Target, a plasmid stabilization protein from Actinomycetes (possibly one domain of it): MAERSRHPKKDVERALSRAEANQLKVEQNTNRGHKWGDVGCQDTDHAKKSVWSTPRNPGNHAKDLDKYTDGHKDHGR

Starting binder, a 91-residue minibinder: QNHHMSFDELIDDLLEDLLEASKNNQEGDAEQVTNYIEDDVAKEDDLDKIERTIRKTRRVLKKVKNKKIRRLVRRLIRSVIRILRRKRLNQ

The two are predicted to dock like this:
């Protein structure tokens, strides 16, 4: 069980929690400068979705994360 | 930046992220990456590194097919050239 910190932008944190609730993998990468981490599909052949530390528009970034989740949430079946 | 993540390494990572976003048509991610590149260039004092960034970004533009992302990359190139010009005048 990997522990991650909360994302500092509330909208992004809600999208990350939603991804986890849909069995997607949320991985925090604290040493990558601008990047907070990734959201990954259970199918490892599928591209990951980047999670940015300080997105210029956090609400839009959260919507992009929700789109990724919706497109990938059933791929572990 | 000298020890673990040099400017050139940060730019290379960001340009790789830009290509990945382009392959996946992730337009929001591409825009965010171009914003980060512009911000990092604005802080950089080594003009040779900024010139290398322009050349690397032009090479990435050749590989980008998504119309909106191509427009973002062209805008970035113009912005970085403008920043380089300003910094040269201040030397």
């Amino acid at each position: 069980m990997a522990e991650r910190s909360r994302h500092p932008k509330k909208d992004v944190e809600r999208a990350l929690s939603r991804a986890e609730a849909n069995q997607l993998k949320v991985e925090q990468n604290t040493n990558r400068g601008h990047k907070w981490g990734d959201v990954g599909c259970q199918d490892t052949d599928h591209a990951k979705k980047s999670v940015w530390s300080t997105p210029r528009n956090p609400g839009n970034h959260a919507k992009d994360l929700d789109k990724y989740t919706d497109g990938h949430k059933d791929h572990g079946r | 930046q000298n020890h673990h993540m040099s400017f050139d390494e940060l730019i290379d990572d960001l340009l790789e992220d830009l290509l990945e976003a382009s392959k996946n048509n992730q337009e929001g991610d591409a825009e965010q990456v171009t914003n980060y590149i512009e911000d990092d260039v604005a802080k950089e004092d080594d003009l040779d590194k900024i010139e290398r960034t322009i050349r690397k970004t032009r090479r990435v533009l050749k590989k980008v097919k998504n119309k909106k992302i191509r427009r973002l990359v062209r805008r970035l190139i113009r912005s970085v050239i403008r920043i380089l010009r300003r910094k040269r005048l201040n030397q």

The site is built largely from target loops, at N31 to K35, A47 and K48, and S53 to R56. Strand residues D38, K49, S50 and W52 and helical residues H61 and D64 complete a surface rich in basic side chains. The binder meets it with its first two helices. All structures here are computed, and every effect on binding is a judgment drawn from those predicted structures, with nothing measured.

## Mutant 1: N24H

N24H is expected to be a weaker binder than the starting design. Binder N24, in helix 1, only grazes target A47, and with histidine there the complex cannot be modelled with confidence. So light a contact does not explain the loss.

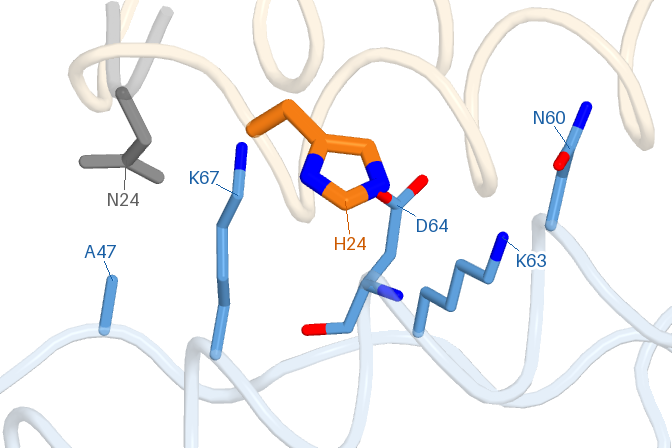
N24H laid onto the earlier pose near target A47, N60 and D64, with the old side chain gray, the new one orange and target residues blue. Throughout, dashed lines are the polar contacts of just the one model drawn; the discussion ignores those that don't recur across predictions.

## Mutant 2: Y36L

With Y36L, the expectation is a weaker binder. Binder Y36, in helix 2, lies against target H34 and W52 and hydrogen-bonds to T54, including its backbone. Leucine has neither ring nor hydroxyl, so it probably cannot fill that role, though its placement is too uncertain to inspect.

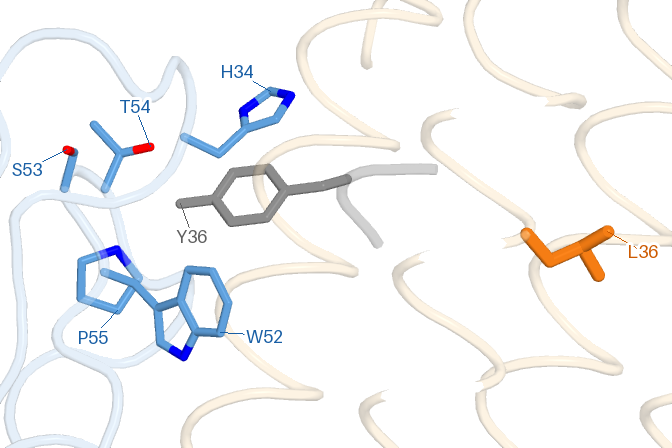
Y36L laid onto the earlier pose beside target H34, W52 and T54.

## Mutant 3: Y36F

Y36F is expected to be a much weaker binder, and it yields no reliable model of the complex. Phenylalanine keeps the ring and removes only the hydroxyl, which suggests that hydrogen bonding to target T54 matters. Why it fares worse than leucine is unclear.

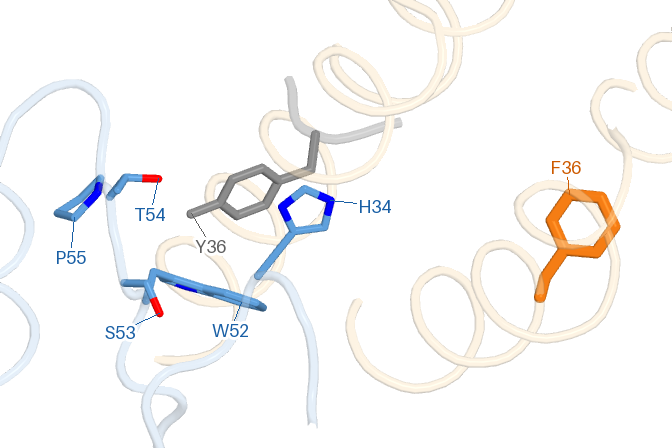
Y36F laid onto the earlier pose beside target H34, W52 and T54.

## Mutant 4: D13L

D13L is expected to be a stronger binder. In helix 1, binder D13 forms a salt bridge with target R32, which leucine only brushes, while binder D29 gains contact with target K49. An exposed salt bridge may be worth little, and leucine favors a helix more than aspartate does, but the contacts alone do not account for the gain. This mutant becomes the running best.

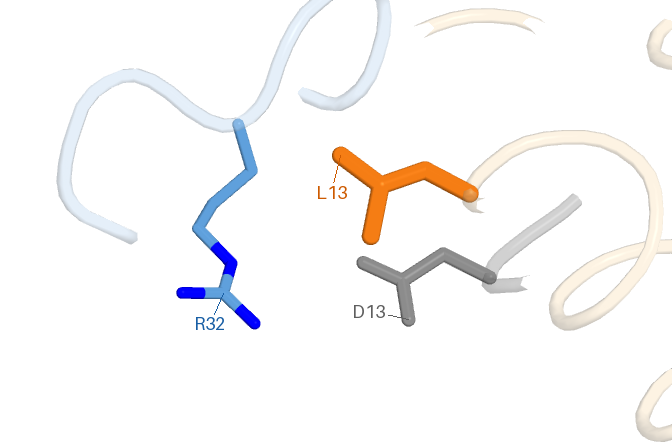
D13L next to target R32.

## Mutant 5: N24I+Y36D

A much weaker binder than the running best is expected from N24I+Y36D. Binder N24 rests against target A47, and binder Y36 spans target H34, W52 and T54; the mutant has no dependable pose. Losing the tyrosine fits the earlier results, although the isoleucine may contribute.

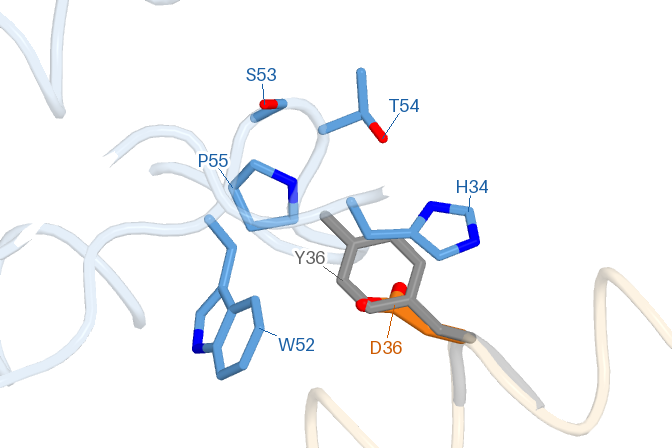
Y36D laid onto the earlier pose beside target H34, W52 and T54.

## Mutant 6: M5F+L14K

M5F+L14K is expected to be a much weaker binder. Binder M5, in the opening loop, leans on target R32, whereas phenylalanine only skims target N31. Lysine at 14 still touches target H34, but that histidine now hydrogen-bonds to binder D17 in place of D40. Binder L13 moves closer to target R32, and binder D29 loses some contact with target K49. A charge replacing leucine may unsettle the surroundings of H34, but the substitutions cannot be separated.

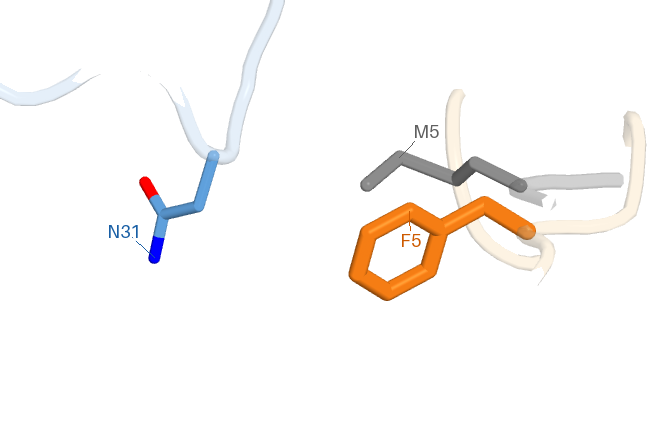
M5F near target N31, with the old binder laid onto the new pose.

## Mutant 7: V33L+Y36H

For V33L+Y36H, the prediction is a much weaker binder. Binder V33 and Y36 both contact target W52 from helix 2, and the mutant cannot be placed reliably. Leucine may crowd the tryptophan, and histidine may be too short to reach target T54.

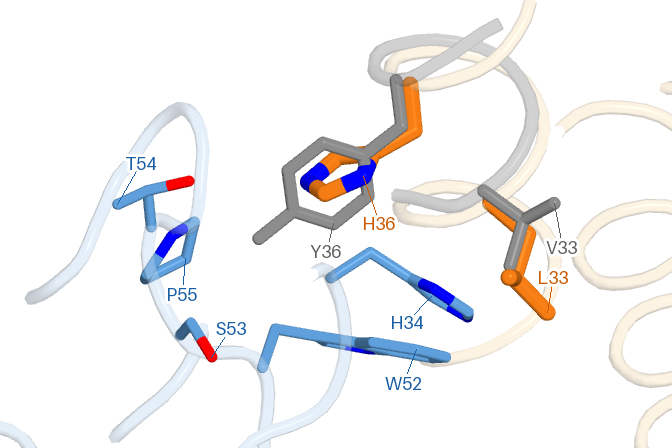
V33L+Y36H with target H34, W52 and T54.

## Mutant 8: D17E+E20K

D17E+E20K is expected to be a stronger binder. Binder D17 touches only target W52. The longer glutamate keeps that contact, lies along target K35, forms a salt bridge with it and hydrogen-bonds to target S50. Binder E20 has no steady partner, whereas lysine pairs with target D38 and hydrogen-bonds to S50 and the K48 backbone.

This polar network apparently outweighs the new lysine's closeness to the positive target K35, and some lost contact between binder D29 and target K49. Both substitutions join D13L in the running best.

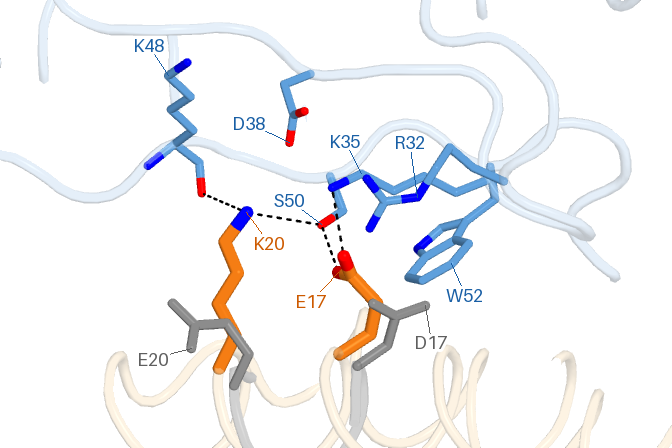
D17E+E20K among target K35, D38, K48, S50 and W52.

## Mutant 9: H3Y+E17D

H3Y+E17D is expected to be a weaker binder. Neither residue at binder position 3 holds a steady contact. Aspartate at 17 still touches target W52 but no longer reaches K35 or S50, and binder K20 loses its hydrogen bonds to target K48 and S50. Glutamate's extra length probably supports the whole network, though H3Y is not tested alone.

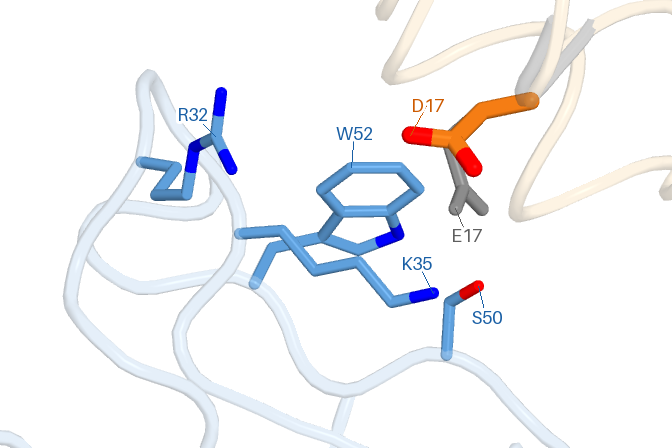
E17D with target K35, S50 and W52.

## Mutant 10: V33M+N35D

The expectation for V33M+N35D is a much weaker binder. Binder V33 sits against target W52, and binder N35 touches and hydrogen-bonds to target R56. Aspartate could in principle pair with that arginine, yet no trustworthy pose emerges. Methionine may be too large beside W52, but either substitution could be responsible.

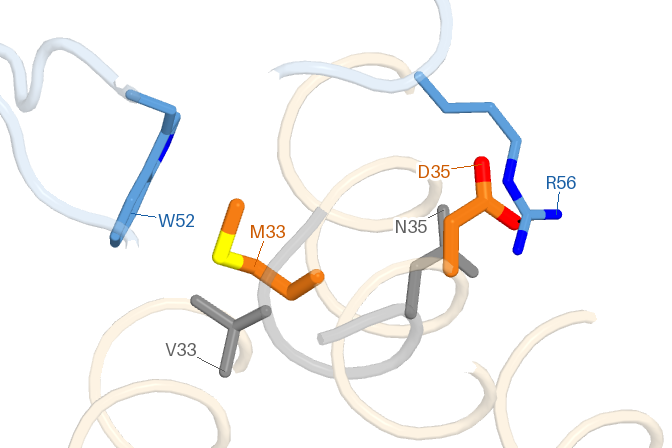
V33M+N35D with target W52 and R56.

## Mutant 11: L14N+D29H

L14N+D29H is expected to be a much weaker binder, and its position on the target is uncertain. Binder L14 gives target H34 a nonpolar neighbor. Binder D29, in helix 2, forms a salt bridge with target K49 and both touches and hydrogen-bonds to W52. The mutant gives up the nonpolar surface and the negative charge together, and either loss could matter.

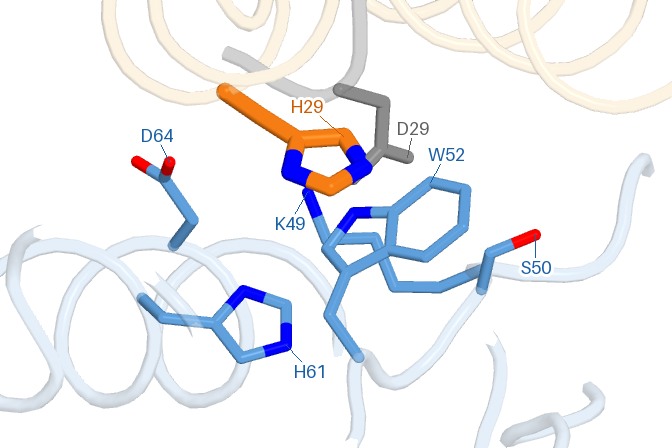
D29H among target K49, S50, W52 and H61.

## Mutant 12: L13I+L14Y

From L13I+L14Y, a much weaker binder is expected. Isoleucine at 13 touches target R32, as leucine now does. Tyrosine at 14, however, contacts target W52 where leucine meets H34. Binder D29 no longer lies against W52, and binder N24 leaves target A47. The larger ring may disturb the fit around the tryptophan, though isoleucine's lower helix preference could also count.

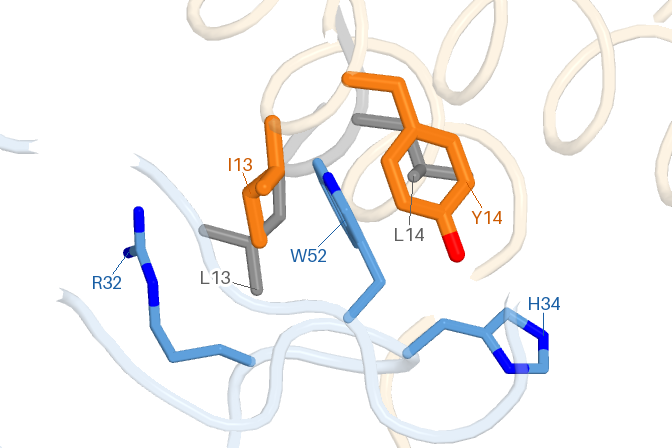
L13I+L14Y with target R32, H34 and W52.

## Mutant 13: Q26N+Q32N

Q26N+Q32N is expected to be a much weaker binder. Binder Q26, in the loop between the helices, grazes target K48 and K49, and asparagine gains closer contact and a hydrogen bond with K49. Binder Q32 lies across target W52 and P55 and hydrogen-bonds to the R56 backbone, but the shorter asparagine retains only W52. Binder K20 also loses its links to target D38, K48 and S50. These losses seem to outweigh the gain in the loop.

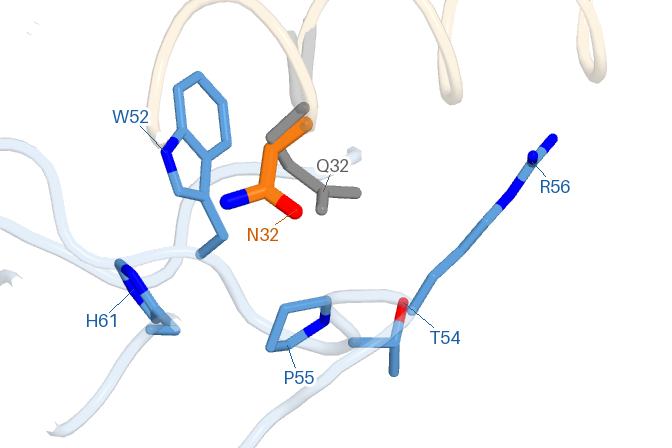
Q32N beside target W52, P55 and R56.

## Mutant 14: E17L+Y36H

E17L+Y36H gives what is expected to be a much weaker binder. Leucine still touches target K35 and W52, and histidine still touches target H34 and W52, but the polar links to K35, S50 and T54 disappear. Binder K20 loses target D38 and S50, and binder Q32 loses the target R56 backbone. Filling the space is apparently not enough here.

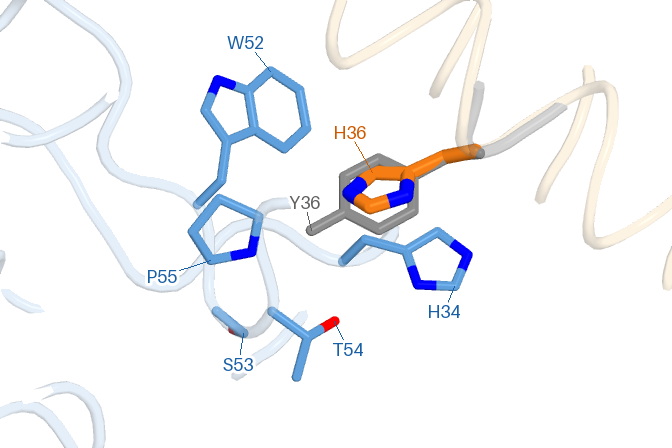
Y36H beside target H34, W52 and T54.

## Mutant 15: Q26D

Q26D is expected to be a weaker binder. Aspartate turns a glancing contact into a salt bridge with target K49, but also sits near the negative target D64. Binder N24 loses target A47, while binder D40 settles against target H34. Repulsion from D64 may offset the new charge pair.

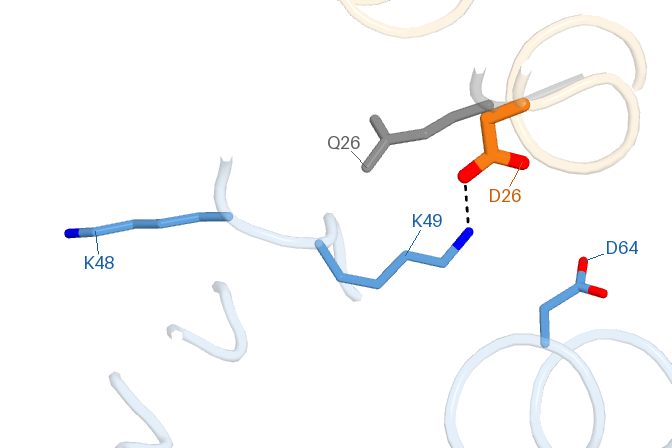
Q26D with target K48, K49 and D64.

## Mutant 16: Q32L

A much weaker binder is the expected result of Q32L. Leucine keeps the contacts with target W52 and P55 but cannot hydrogen-bond to the R56 backbone. Binder D29 also stops lying against W52, and binder N24 leaves target A47. Together with the asparagine mutant, this suggests that position 32 needs both glutamine's length and its amide.

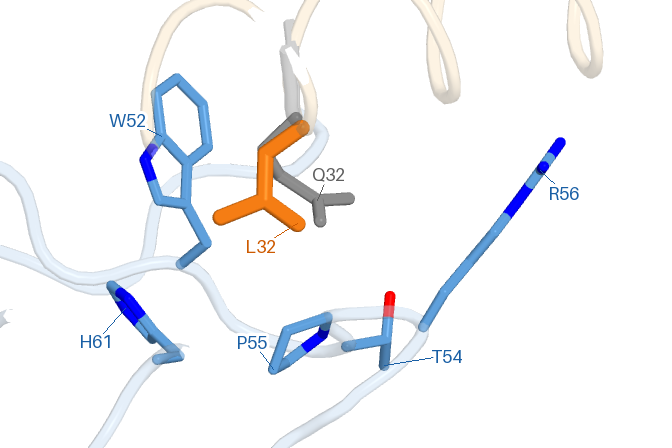
Q32L beside target W52, P55 and R56.

## Mutant 17: Q26D+N35F

Q26D+N35F is expected to be a stronger binder. Binder D26 again pairs with target K49 near D64, and binder N24 again loses target A47. Phenylalanine at 35 gives up asparagine's hydrogen bond to target R56 but stays against it, and an aromatic face suits arginine's flat, charged group. Because Q26D alone is predicted to weaken the same design, the gain points to N35F, at least in this pairing. Both substitutions enter the running best.

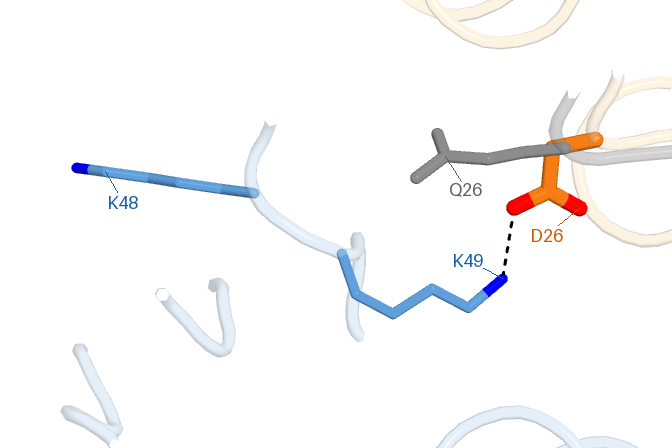
Q26D beside target K48 and K49.

## Mutant 18: L13D+F35D

L13D+F35D is expected to be a weaker binder. The aspartates form salt bridges with target R32 and R56, which leucine and phenylalanine simply lie against, and binder D39 also pairs with R56. Meanwhile binder Y36 loses a hydrogen bond to target T54. As with mutants 4 and 17, nonpolar side chains seem to serve better beside these arginines, though this pair does not show which position matters more.

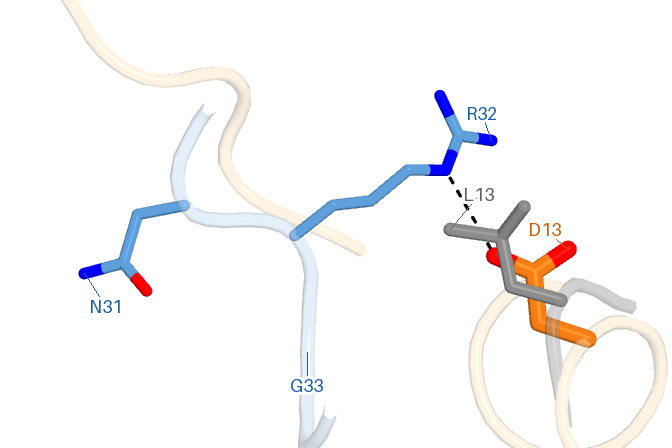
L13D near target N31, R32 and G33.

## Mutant 19: H3N+L10Y

With H3N+L10Y, a much weaker binder is expected. Binder H3 now just reaches target N31, and asparagine loses that contact. Binder L10 grazes target G33, while tyrosine lies against G33 and H34 and hydrogen-bonds to the H34 backbone. Binder L13 loses target R32, perhaps displaced by the bulkier ring, but the contacts do not explain so large a drop.

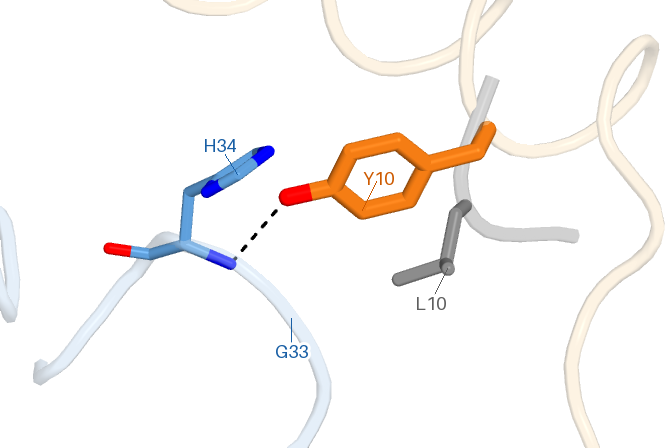
L10Y beside target G33 and H34.

## The final design

The best design overall is mutant 17, which carries D13L+D17E+E20K+Q26D+N35F. Its interface is modelled with confidence, and it is expected to be a much stronger binder than the start.

Final sequence: QNHHMSFDELIDLLLEELLKASKNNDEGDAEQVTFYIEDDVAKEDDLDKIERTIRKTRRVLKKVKNKKIRRLVRRLIRSVIRILRRKRLNQ

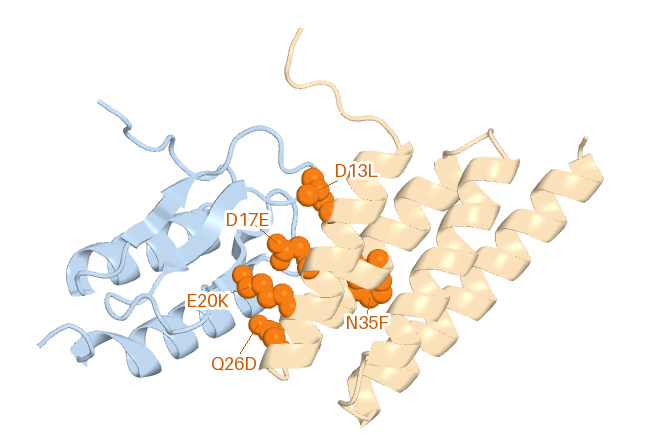
The final complex, with the target pale blue, the binder pale orange and side chains that differ from the start as orange spheres.

## What this target wants

The predictions favor an interface centered on target W52, surrounded by binder E17, D29, Q32, V33 and Y36. Position 36 calls for tyrosine, with its ring against target H34 and W52 and its hydroxyl available to T54. Position 32 calls for glutamine, which reaches the target R56 backbone. Binder L14, D29 and V33 are best retained, although they are only ever changed alongside another substitution.

On helix 1, the predictions favor glutamate at 17 with lysine at 20, linking target K35, D38, K48 and S50. Beside the target's arginines they favor nonpolar side chains: leucine at 13 for R32 and phenylalanine at 35 for R56. Binder D26 is carried forward without evidence that it helps by itself.

The predictions argue against shortening or removing the polar groups at 17, 32 and 36, and, less directly, against larger side chains at 10, 14 and 33. They also argue against adding acids merely because the site is basic, since a new salt bridge can accompany weaker predicted binding.